# Nanobody variants against a PadR-family transcription regulator

The target is a transcription regulator with a PadR N-terminal domain. The site spans two helical stretches, where charged side chains surround exposed hydrophobic ones, and continues into the target's C-terminal tail.

Target sequence: MIPLARLTPATVDVLRVLLDDGASVWGMLVIKRTGRPAGSVYPILERLEGAGWVASSWEPDTDRSGPRRRLYELTGDGAQAARSAVERFDAAALAKAPKTAKRPTAAAVRLSGAEARA

Starting nanobody: QVQLVESGGGVVQPGRSLRLSCAASGFTSRFSVSGWYRQAPGKQRELVASIFDSSGNTNYADSVKGRFTISRDNSKNTMYLQMNSLKPEDTAVYYCAKRVVPKPYLYILYWGQGTQVTVSS

Predicted structure:
């Protein structure tokens, strides 16, 4: 498995979805949950797969109409690397917060409409 | 919503110890990180220590390594900063903070009101 030299915010967003779901996920679901465009998400997934962080497969044969979905999941080593990378990114973001971050004093109410975790 | 309440600040002599507490209430997520910042007069706010809610991994500013320890009591949802060998340079308002990630693309940083620590001879 190849380490990634640097992580962009978009890559971290993709990694969080893969870590959160714990199972293989359809690429369109990653797009939906990150809010990032397909032109950003699919190249990230391809780079992660090329580096050995992610594996993809086609969904099994189904009666559902339309093309088969390409599913993505973290490899075992990829899950470990993704957790470490996301924590490193979040630690760096926290260290910078006093200079550039907004103060969300009422921020609990500033979650976008459907995003509060139930 | 997350509410944070600091306590434990005060005036102490150099070389003494203080323990700060931060009681948290409200929402949390699997990628949450909590931390202590400080702001000395005329200086920018700086991160002193942080702890990840899930892994327990900690990080420290170089200026406090070996002297300060961050910890959590999960049963009380409370974070602590043990400050040993205090120096006049540690004089600052200390703020607890919690960064939560309710969704992959969304983060919210919550702040406490601050507690004053004064180290003077």
């Amino acid at each position: 498995m190849i380490p990634l030299a640097r992580l962009t915010p978009a890559t971290v967003d993709v990694l969080r979805v893969l870590l959160d779901d714990g199972a293989s996920v359809w690429g369109m679901l990653v797009i939906k949950r990150t809010g990032r465009p397909a032109g950003s998400v699919y190249p990230i997934l391809e780079r992660l797969e090329g580096a050995g962080w992610v594996a993809s497969s086609w969904e099994p044969d189904t009666d559902r109409s339309g093309p088969r979905r390409r599913l993505y999941e973290l490899t075992g080593d990829g899950a470990q690397a993704a957790r470490s990378a996301v924590e490193r990114f979040d630690a760096a973001a926290l260290a910078k917060a006093p200079k550039t971050a907004k103060r969300p004093t009422a921020a609990a109410v500033r979650l976008s409409g459907a995003e509060a975790r139930a | 919503q997350v509410q944070l309440v600091e306590s434990g600040g005060g005036v102490v002599q150099p070389g003494r110890s203080l323990r700060l507490s931060c009681a948290a209430s409200g929402f949390t997520s699997r990628f949450s990180v909590s931390g202590w910042y400080r702001q000395a007069p005329g200086k920018q706010r700086e991160l002193v220590a942080s702890i990840f809610d899930s892994s327990g991994n900690t990080n420290y500013a170089d200026s406090v390594k070996g002297r300060f320890t961050i910890s959590r009591d999960n049963s009380k949802n409370t974070m602590y900063l043990q400050m040993n060998s205090l120096k006049p340079e540690d004089t600052a308002v200390y703020y607890c903070a919690k960064r939560v990630v309710p969704k992959p693309y969304l983060y919210i940083l919550y702040w406490g009101q601050g507690t004053q620590v004064t180290v003077s001879s």

All structures are computed, and each mutation's effect is inferred from a prediction of the interface, not measured. Numbering is sequential along each chain, not by an antibody scheme.

At the start, the nanobody's CDR1 lies against target R16, L19 and D20, and CDR2 faces target E87 and D90. Framework residues cover target L94, while CDR3 reaches target D13, R16 and T34. Each mutant is compared with the baseline, the best design up to that point.

## P102->M + Y105->L + L109->F

This triple CDR3 mutant ranks far worse than the start. Of the original residues, only Y105 makes a firm contact, with target T34. The mutant cannot be placed reliably, so the cause is unclear, though losing a proline may loosen the loop.

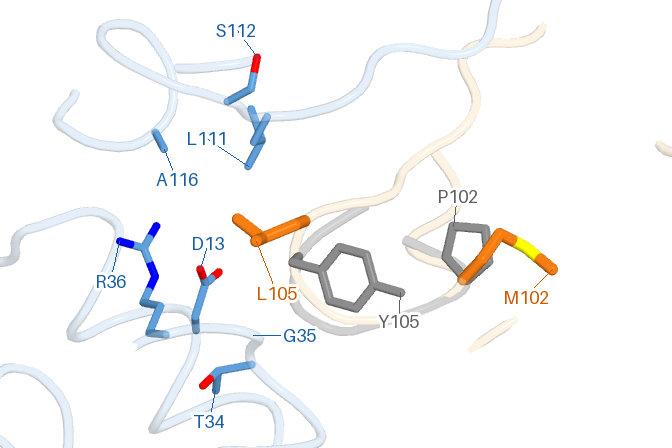
Y105->L and P102->M near target D13, T34 and L111, with old side chains gray, new ones orange and target residues blue. In every panel, a dashed line is a polar contact in that particular model; only those that persist from model to model count as bonds in the text.

## R30->K

R30->K in CDR1 is predicted to be deleterious. The arginine forms a salt bridge with target D20 and hydrogen-bonds to the backbone of target L19. Lysine yields no dependable pose, which suggests that charge alone is not enough here.

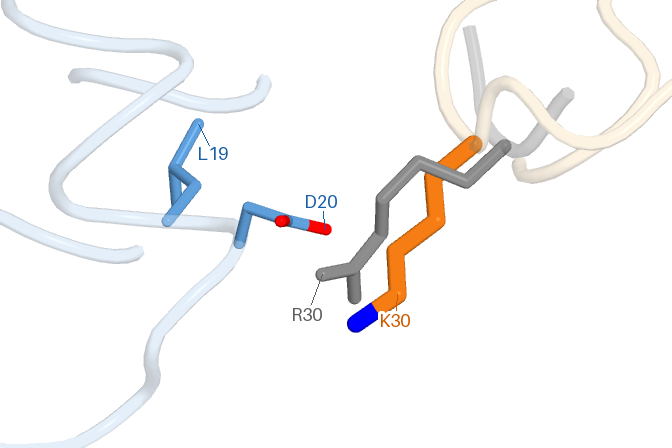
R30->K beside target L19 and D20.

## Y105->G

Y105->G in CDR3 ranks better and becomes the baseline. The tyrosine rests against target T34, whereas the glycine hydrogen-bonds to target D13 through its backbone. Binder P104 loses contact with target R16, but glycine's flexibility may repay that by letting the main chain approach the target.

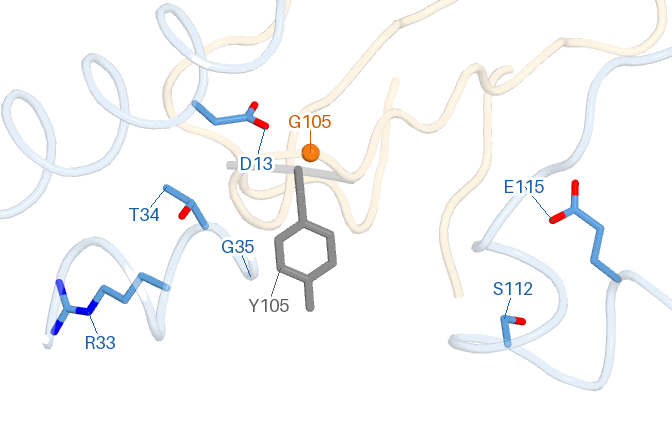
Y105->G with target D13, R33 and T34.

## R30->Y + V101->E + Y107->D

These mutations in CDR1 and CDR3 are computed to be strongly unfavorable, and leave the pose uncertain. They remove the salt bridge to target D20 and put acids where binder V101 touches target R16 and binder Y107 grazes target D13 and D90. Repulsion is plausible, but no single mutation can be blamed.

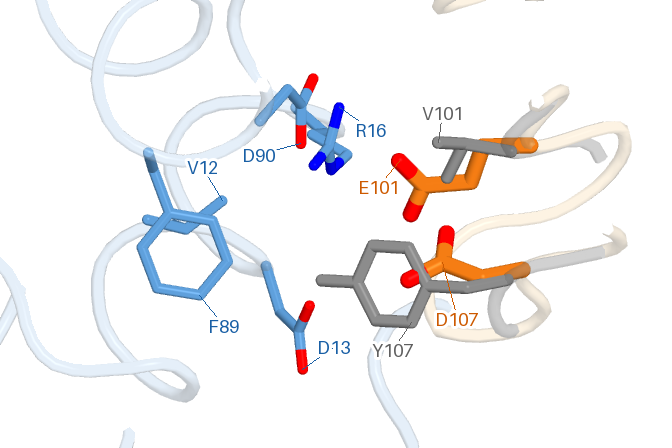
Y107->D and V101->E, laid onto the earlier pose, near target D13, R16 and D90.

## S55->K

S55->K in CDR2 scores far below the baseline. The serine hydrogen-bonds to target E87. Lysine might seem a natural partner for that glutamate, yet no convincing complex emerges, perhaps because the space suits only a short donor.

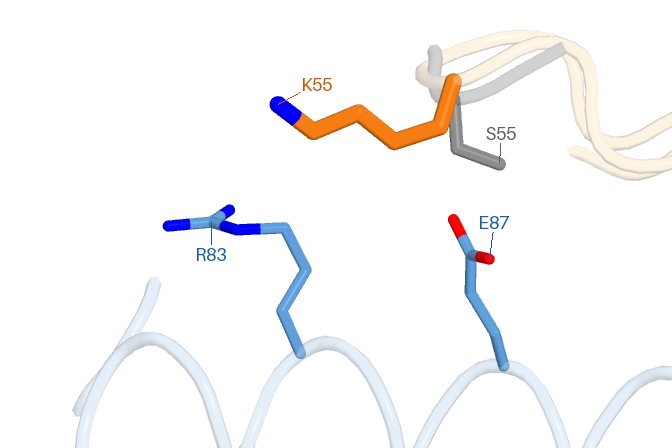
S55->K, laid onto the earlier pose, beside target R83 and E87.

## Y107->F + L109->F

This CDR3 pair ranks worse. Binder F109 sits against target L94, A97 and P98, making fuller contact than leucine, but binder F107 loses the tyrosine's light contacts around target D13, R16 and D90. The missing hydroxyl may cost more than the added packing returns.

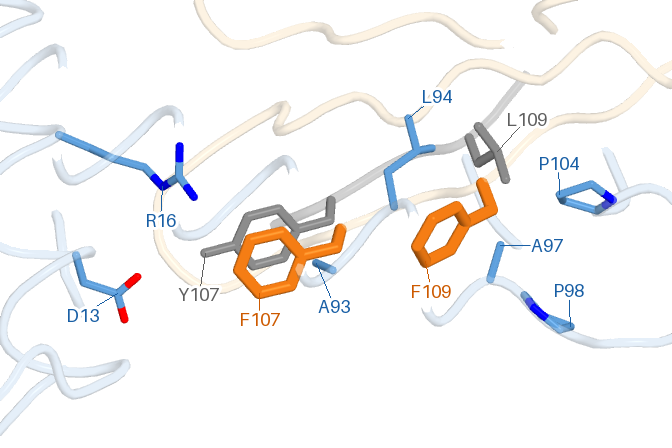
L109->F and Y107->F with target R16, L94, A97 and P98.

## N57->K

N57->K in CDR2 is computed to be unfavorable. The hydrogen bond to target E87 fades to a glancing contact, binder F52 leaves target D90, and binder W111 leaves target P98. Again, a short neutral donor seems to suit this glutamate better than a long cation.

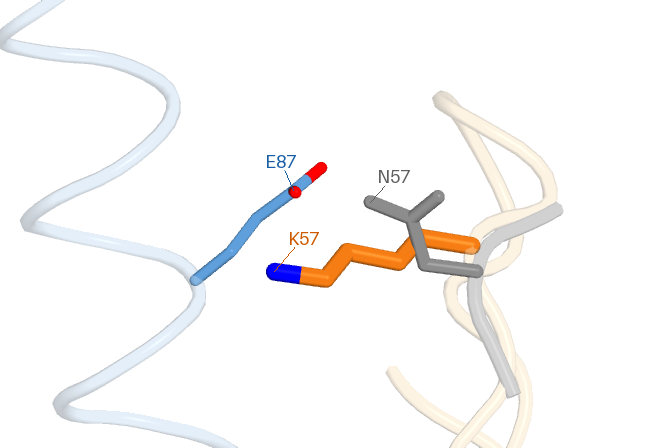
N57->K beside target E87.

## F31->M + N57->Y

Together, these mutations are predicted to be strongly deleterious. In the baseline, the CDR1 phenylalanine nestles among target R16, L19 and V86, and the CDR2 asparagine bonds to target E87. Disturbing both may explain why the mutant has no trustworthy pose.

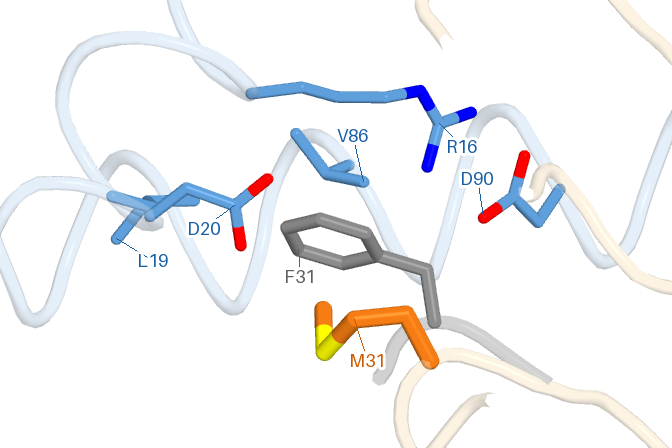
F31->M, laid onto the earlier pose, among target R16, L19 and V86.

## R30->K on the G105 background

With binder G105 in place, R30->K scores below the baseline. The lysine keeps the salt bridge to target D20 but lacks arginine's hydrogen bond to that residue's backbone. Elsewhere, binder Y107 gains a main-chain bond to target V109, and binder W111 loses target P98. Both lysine results suggest that arginine's branched head matters because it can engage side chain and backbone at once.

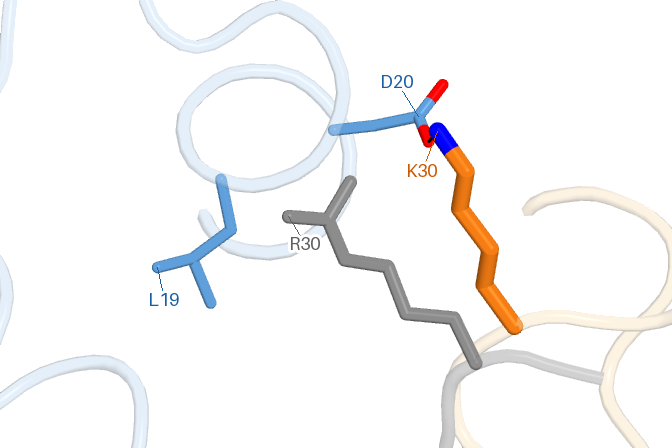
R30->K with target L19 and D20.

## L109->F + Y110->F

This CDR3 pair is predicted to be beneficial and is carried forward. Marginal contacts give way to real packing, with binder F109 on target A97 and P98 and binder F110 on target T105. Binder Y107 also settles against target R16. A closer fit along the tail probably helps, though neither mutation is tested alone.

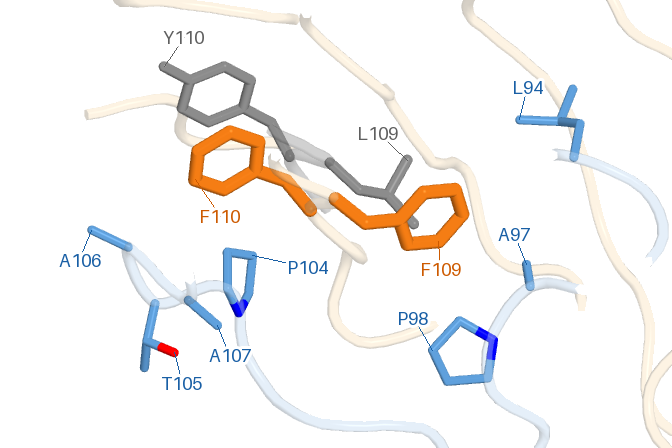
L109->F and Y110->F along target A97, P98 and T105.

## R99->L + Y107->A + F109->L

These three CDR3 mutations rank worse than the new baseline. Binder L99 cannot keep arginine's salt bridge to target D90. Binder A107 still touches target L111 but loses the tyrosine's hydrogen bonds to target R16 and V109, and binder L109 only skims the surface. A new contact between framework R45 and target K99 apparently does not compensate.

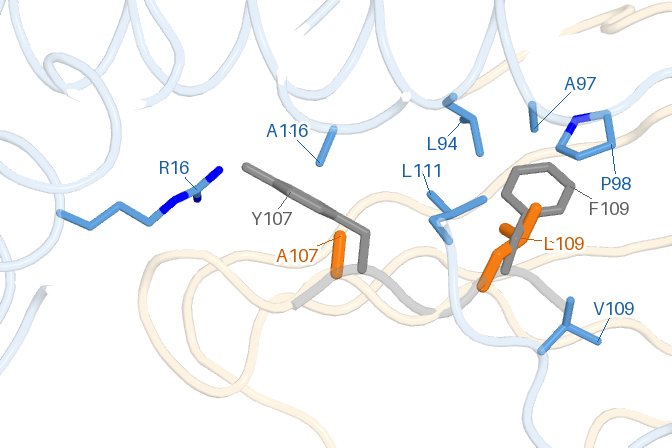
Y107->A and F109->L with target R16, A97, P98 and L111.

## V33->Y + F52->Y + F110->H

This mutant, altered in all three CDRs, scores far below the baseline. Binder Y33 extends valine's contact with target L94 to D90 and A91, and binder Y52 gains a hydrogen bond to target D90, while binder H110 loses the packing on target T105. These contacts, mostly gains, do not explain so large a drop.

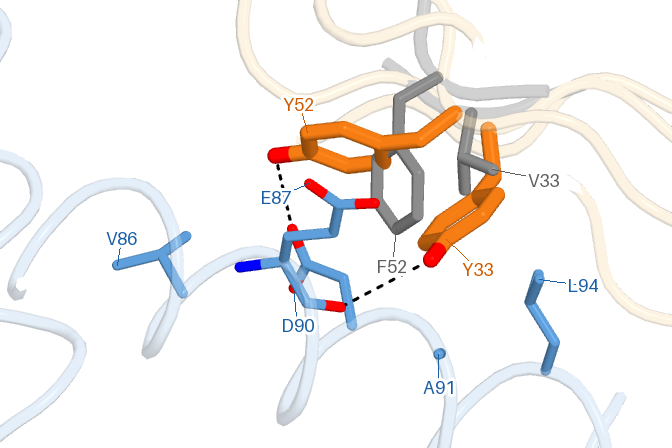
F52->Y and V33->Y against target E87, D90, A91 and L94.

## F31->R + Y107->M

This double mutant is computed to be highly unfavorable, with no credible placement on the target. Both original rings, one in CDR1 and one in CDR3, lean on target R16. Removing them while adding a positive charge near that arginine could replace packing with repulsion.

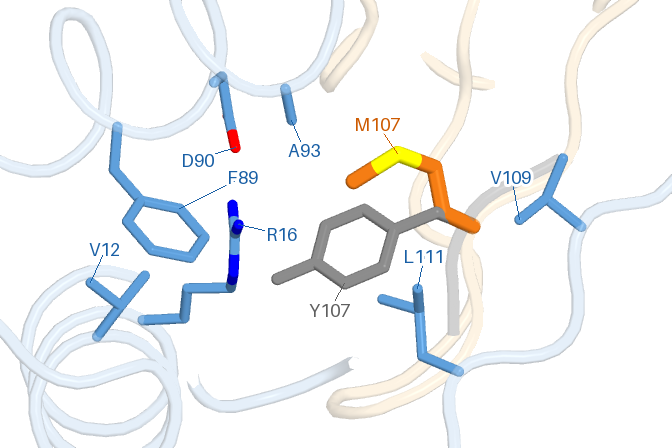
Y107->M among target R16, V109 and L111.

## Y107->G

Y107->G ranks worse. The tyrosine hydrogen-bonds to target R16, lies against target R16, V109 and L111, and pairs with the backbone of target V109. Glycine holds none of these contacts, the pose shifts, and binder I108 parts from target A108. The side chain seems to help keep CDR3 aligned with the tail.

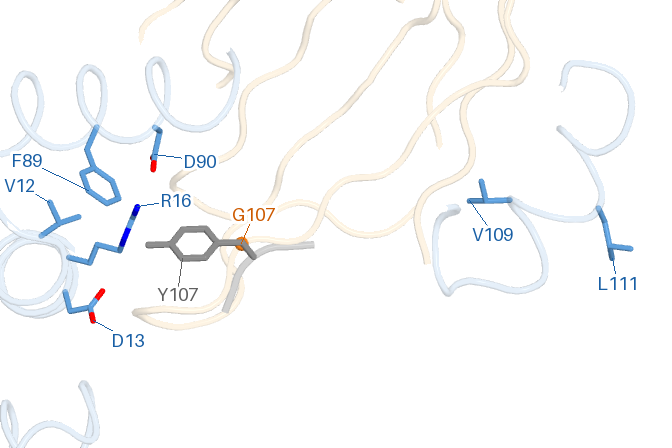
Y107->G with target R16, V109 and L111.

## N59->Q + F110->L

This pair is predicted to be strongly deleterious. In CDR2, residue 59 only brushes target A91 either way. In CDR3, leucine gives up the ring's contact with target T105, and binder Y107 disengages from target R16. That points toward F110->L without isolating it.

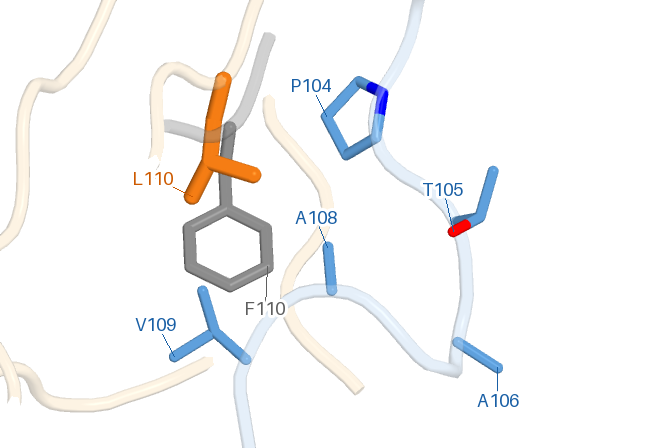
F110->L near target P104, T105 and A106.

## R99->Y

R99->Y in CDR3 ranks far worse. The ring fits against target D90, A93 and L94, but the salt bridge to D90 is gone. Binder F52 also loses target D90, and binder Y107 loses target R16. Packing appears to be a poor substitute for this charge pair.

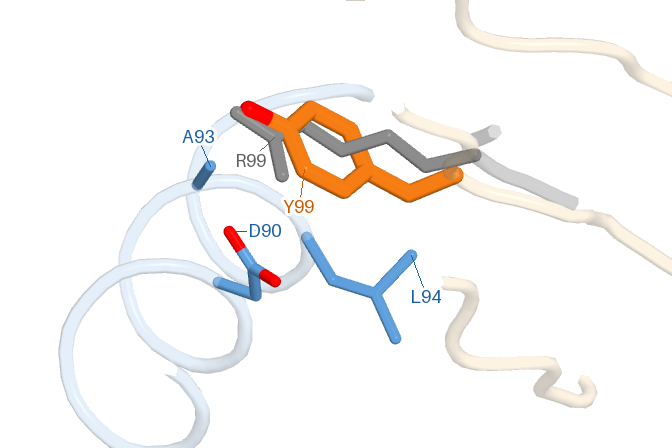
R99->Y against target D90, A93 and L94.

## Y107->D

Y107->D scores far below the baseline. As with glycine, the tyrosine's contacts vanish, the nanobody shifts, and binder I108 leaves target A108. The larger penalty may come from bringing a carboxylate toward target D13 and D90, despite the nearby target R16.

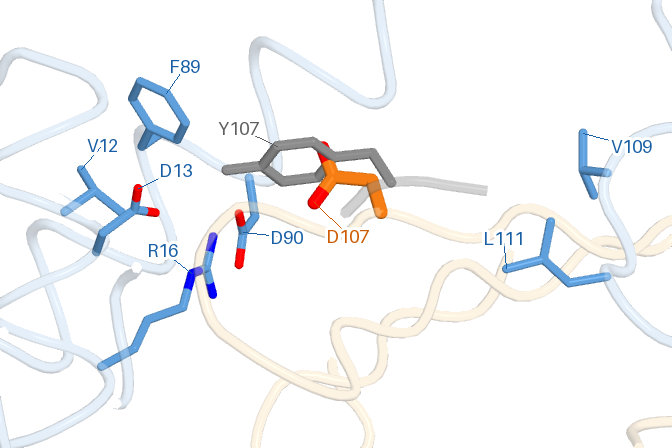
Y107->D near target D13, R16 and D90.

## F31->W + Y107->A

This combination is computed to be unfavorable. In CDR1, tryptophan keeps phenylalanine's contacts and adds a hydrogen bond to target D20, but in CDR3, alanine retains only a faint touch on target L111. Losing the tyrosine probably dominates, and the value of tryptophan alone remains unknown.

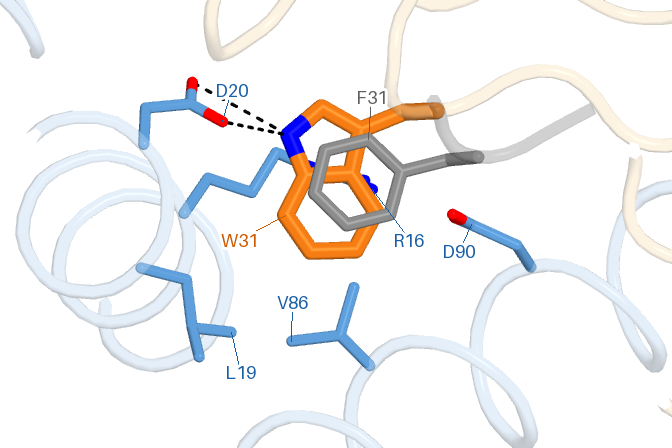
F31->W among target R16, L19, D20 and V86.

## F52->Y + F109->Y + F110->Y

Adding a hydroxyl to each of these rings is predicted to be beneficial, and all three are kept. In CDR2, Y52 gives up target A91 and hydrogen-bonds to target D90. In CDR3, Y109 trades target P98 for L94 and V109, keeps A97, and pairs its backbone with target A107, while binder Y110 moves from target T105 to A106. The added hydrogen bonds may explain the gain, but credit belongs to the set, since F52->Y also occurs in a much poorer mutant.

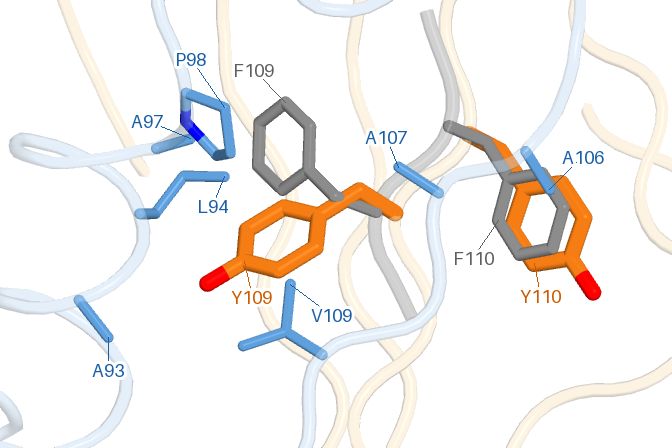
F109->Y and F110->Y with target L94, A97, A106, A107 and V109.

## The resulting design

This last mutant is the best overall, ranking far better than the start with a confidently predicted interface. Its net changes are F52->Y + Y105->G + L109->Y, as binder position 110 is back to tyrosine.

Final nanobody: QVQLVESGGGVVQPGRSLRLSCAASGFTSRFSVSGWYRQAPGKQRELVASIYDSSGNTNYADSVKGRFTISRDNSKNTMYLQMNSLKPEDTAVYYCAKRVVPKPGLYIYYWGQGTQVTVSS

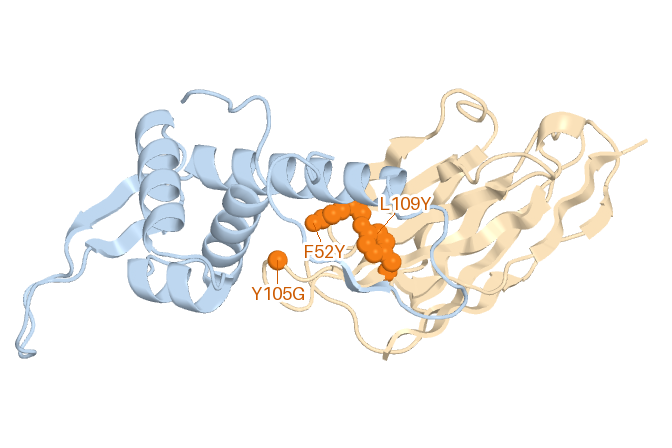
The final complex, with the target pale blue, the binder pale orange and side chains that differ from the start as orange spheres.

## What this target wants from a binder

On the helices, the predictions favor a well-matched partner for each acid. Binder R30 and R99 form salt bridges with target D20 and D90, respectively, and the binder's short donors S55 and N57 share target E87. Binder Y52 offers a hydroxyl to target D90, and binder G105 offers its backbone to target D13. Between these polar contacts, binder F31 covers target L19 and V86, while binder V33, Y37 and L47 surround target L94.

Along the tail, the predictions favor aromatic residues at binder positions 107, 109 and 110. Y107 has the clearest support, linking target R16 to the tail, and every mutant that replaces it ranks worse.

The substitutions to avoid, as computed, are lysine at binder 30, 55 or 57, tyrosine at 99, and glycine or aspartate at 107. Neither an opposite charge nor extra packing is expected to improve binding reliably when it displaces a well-placed polar contact.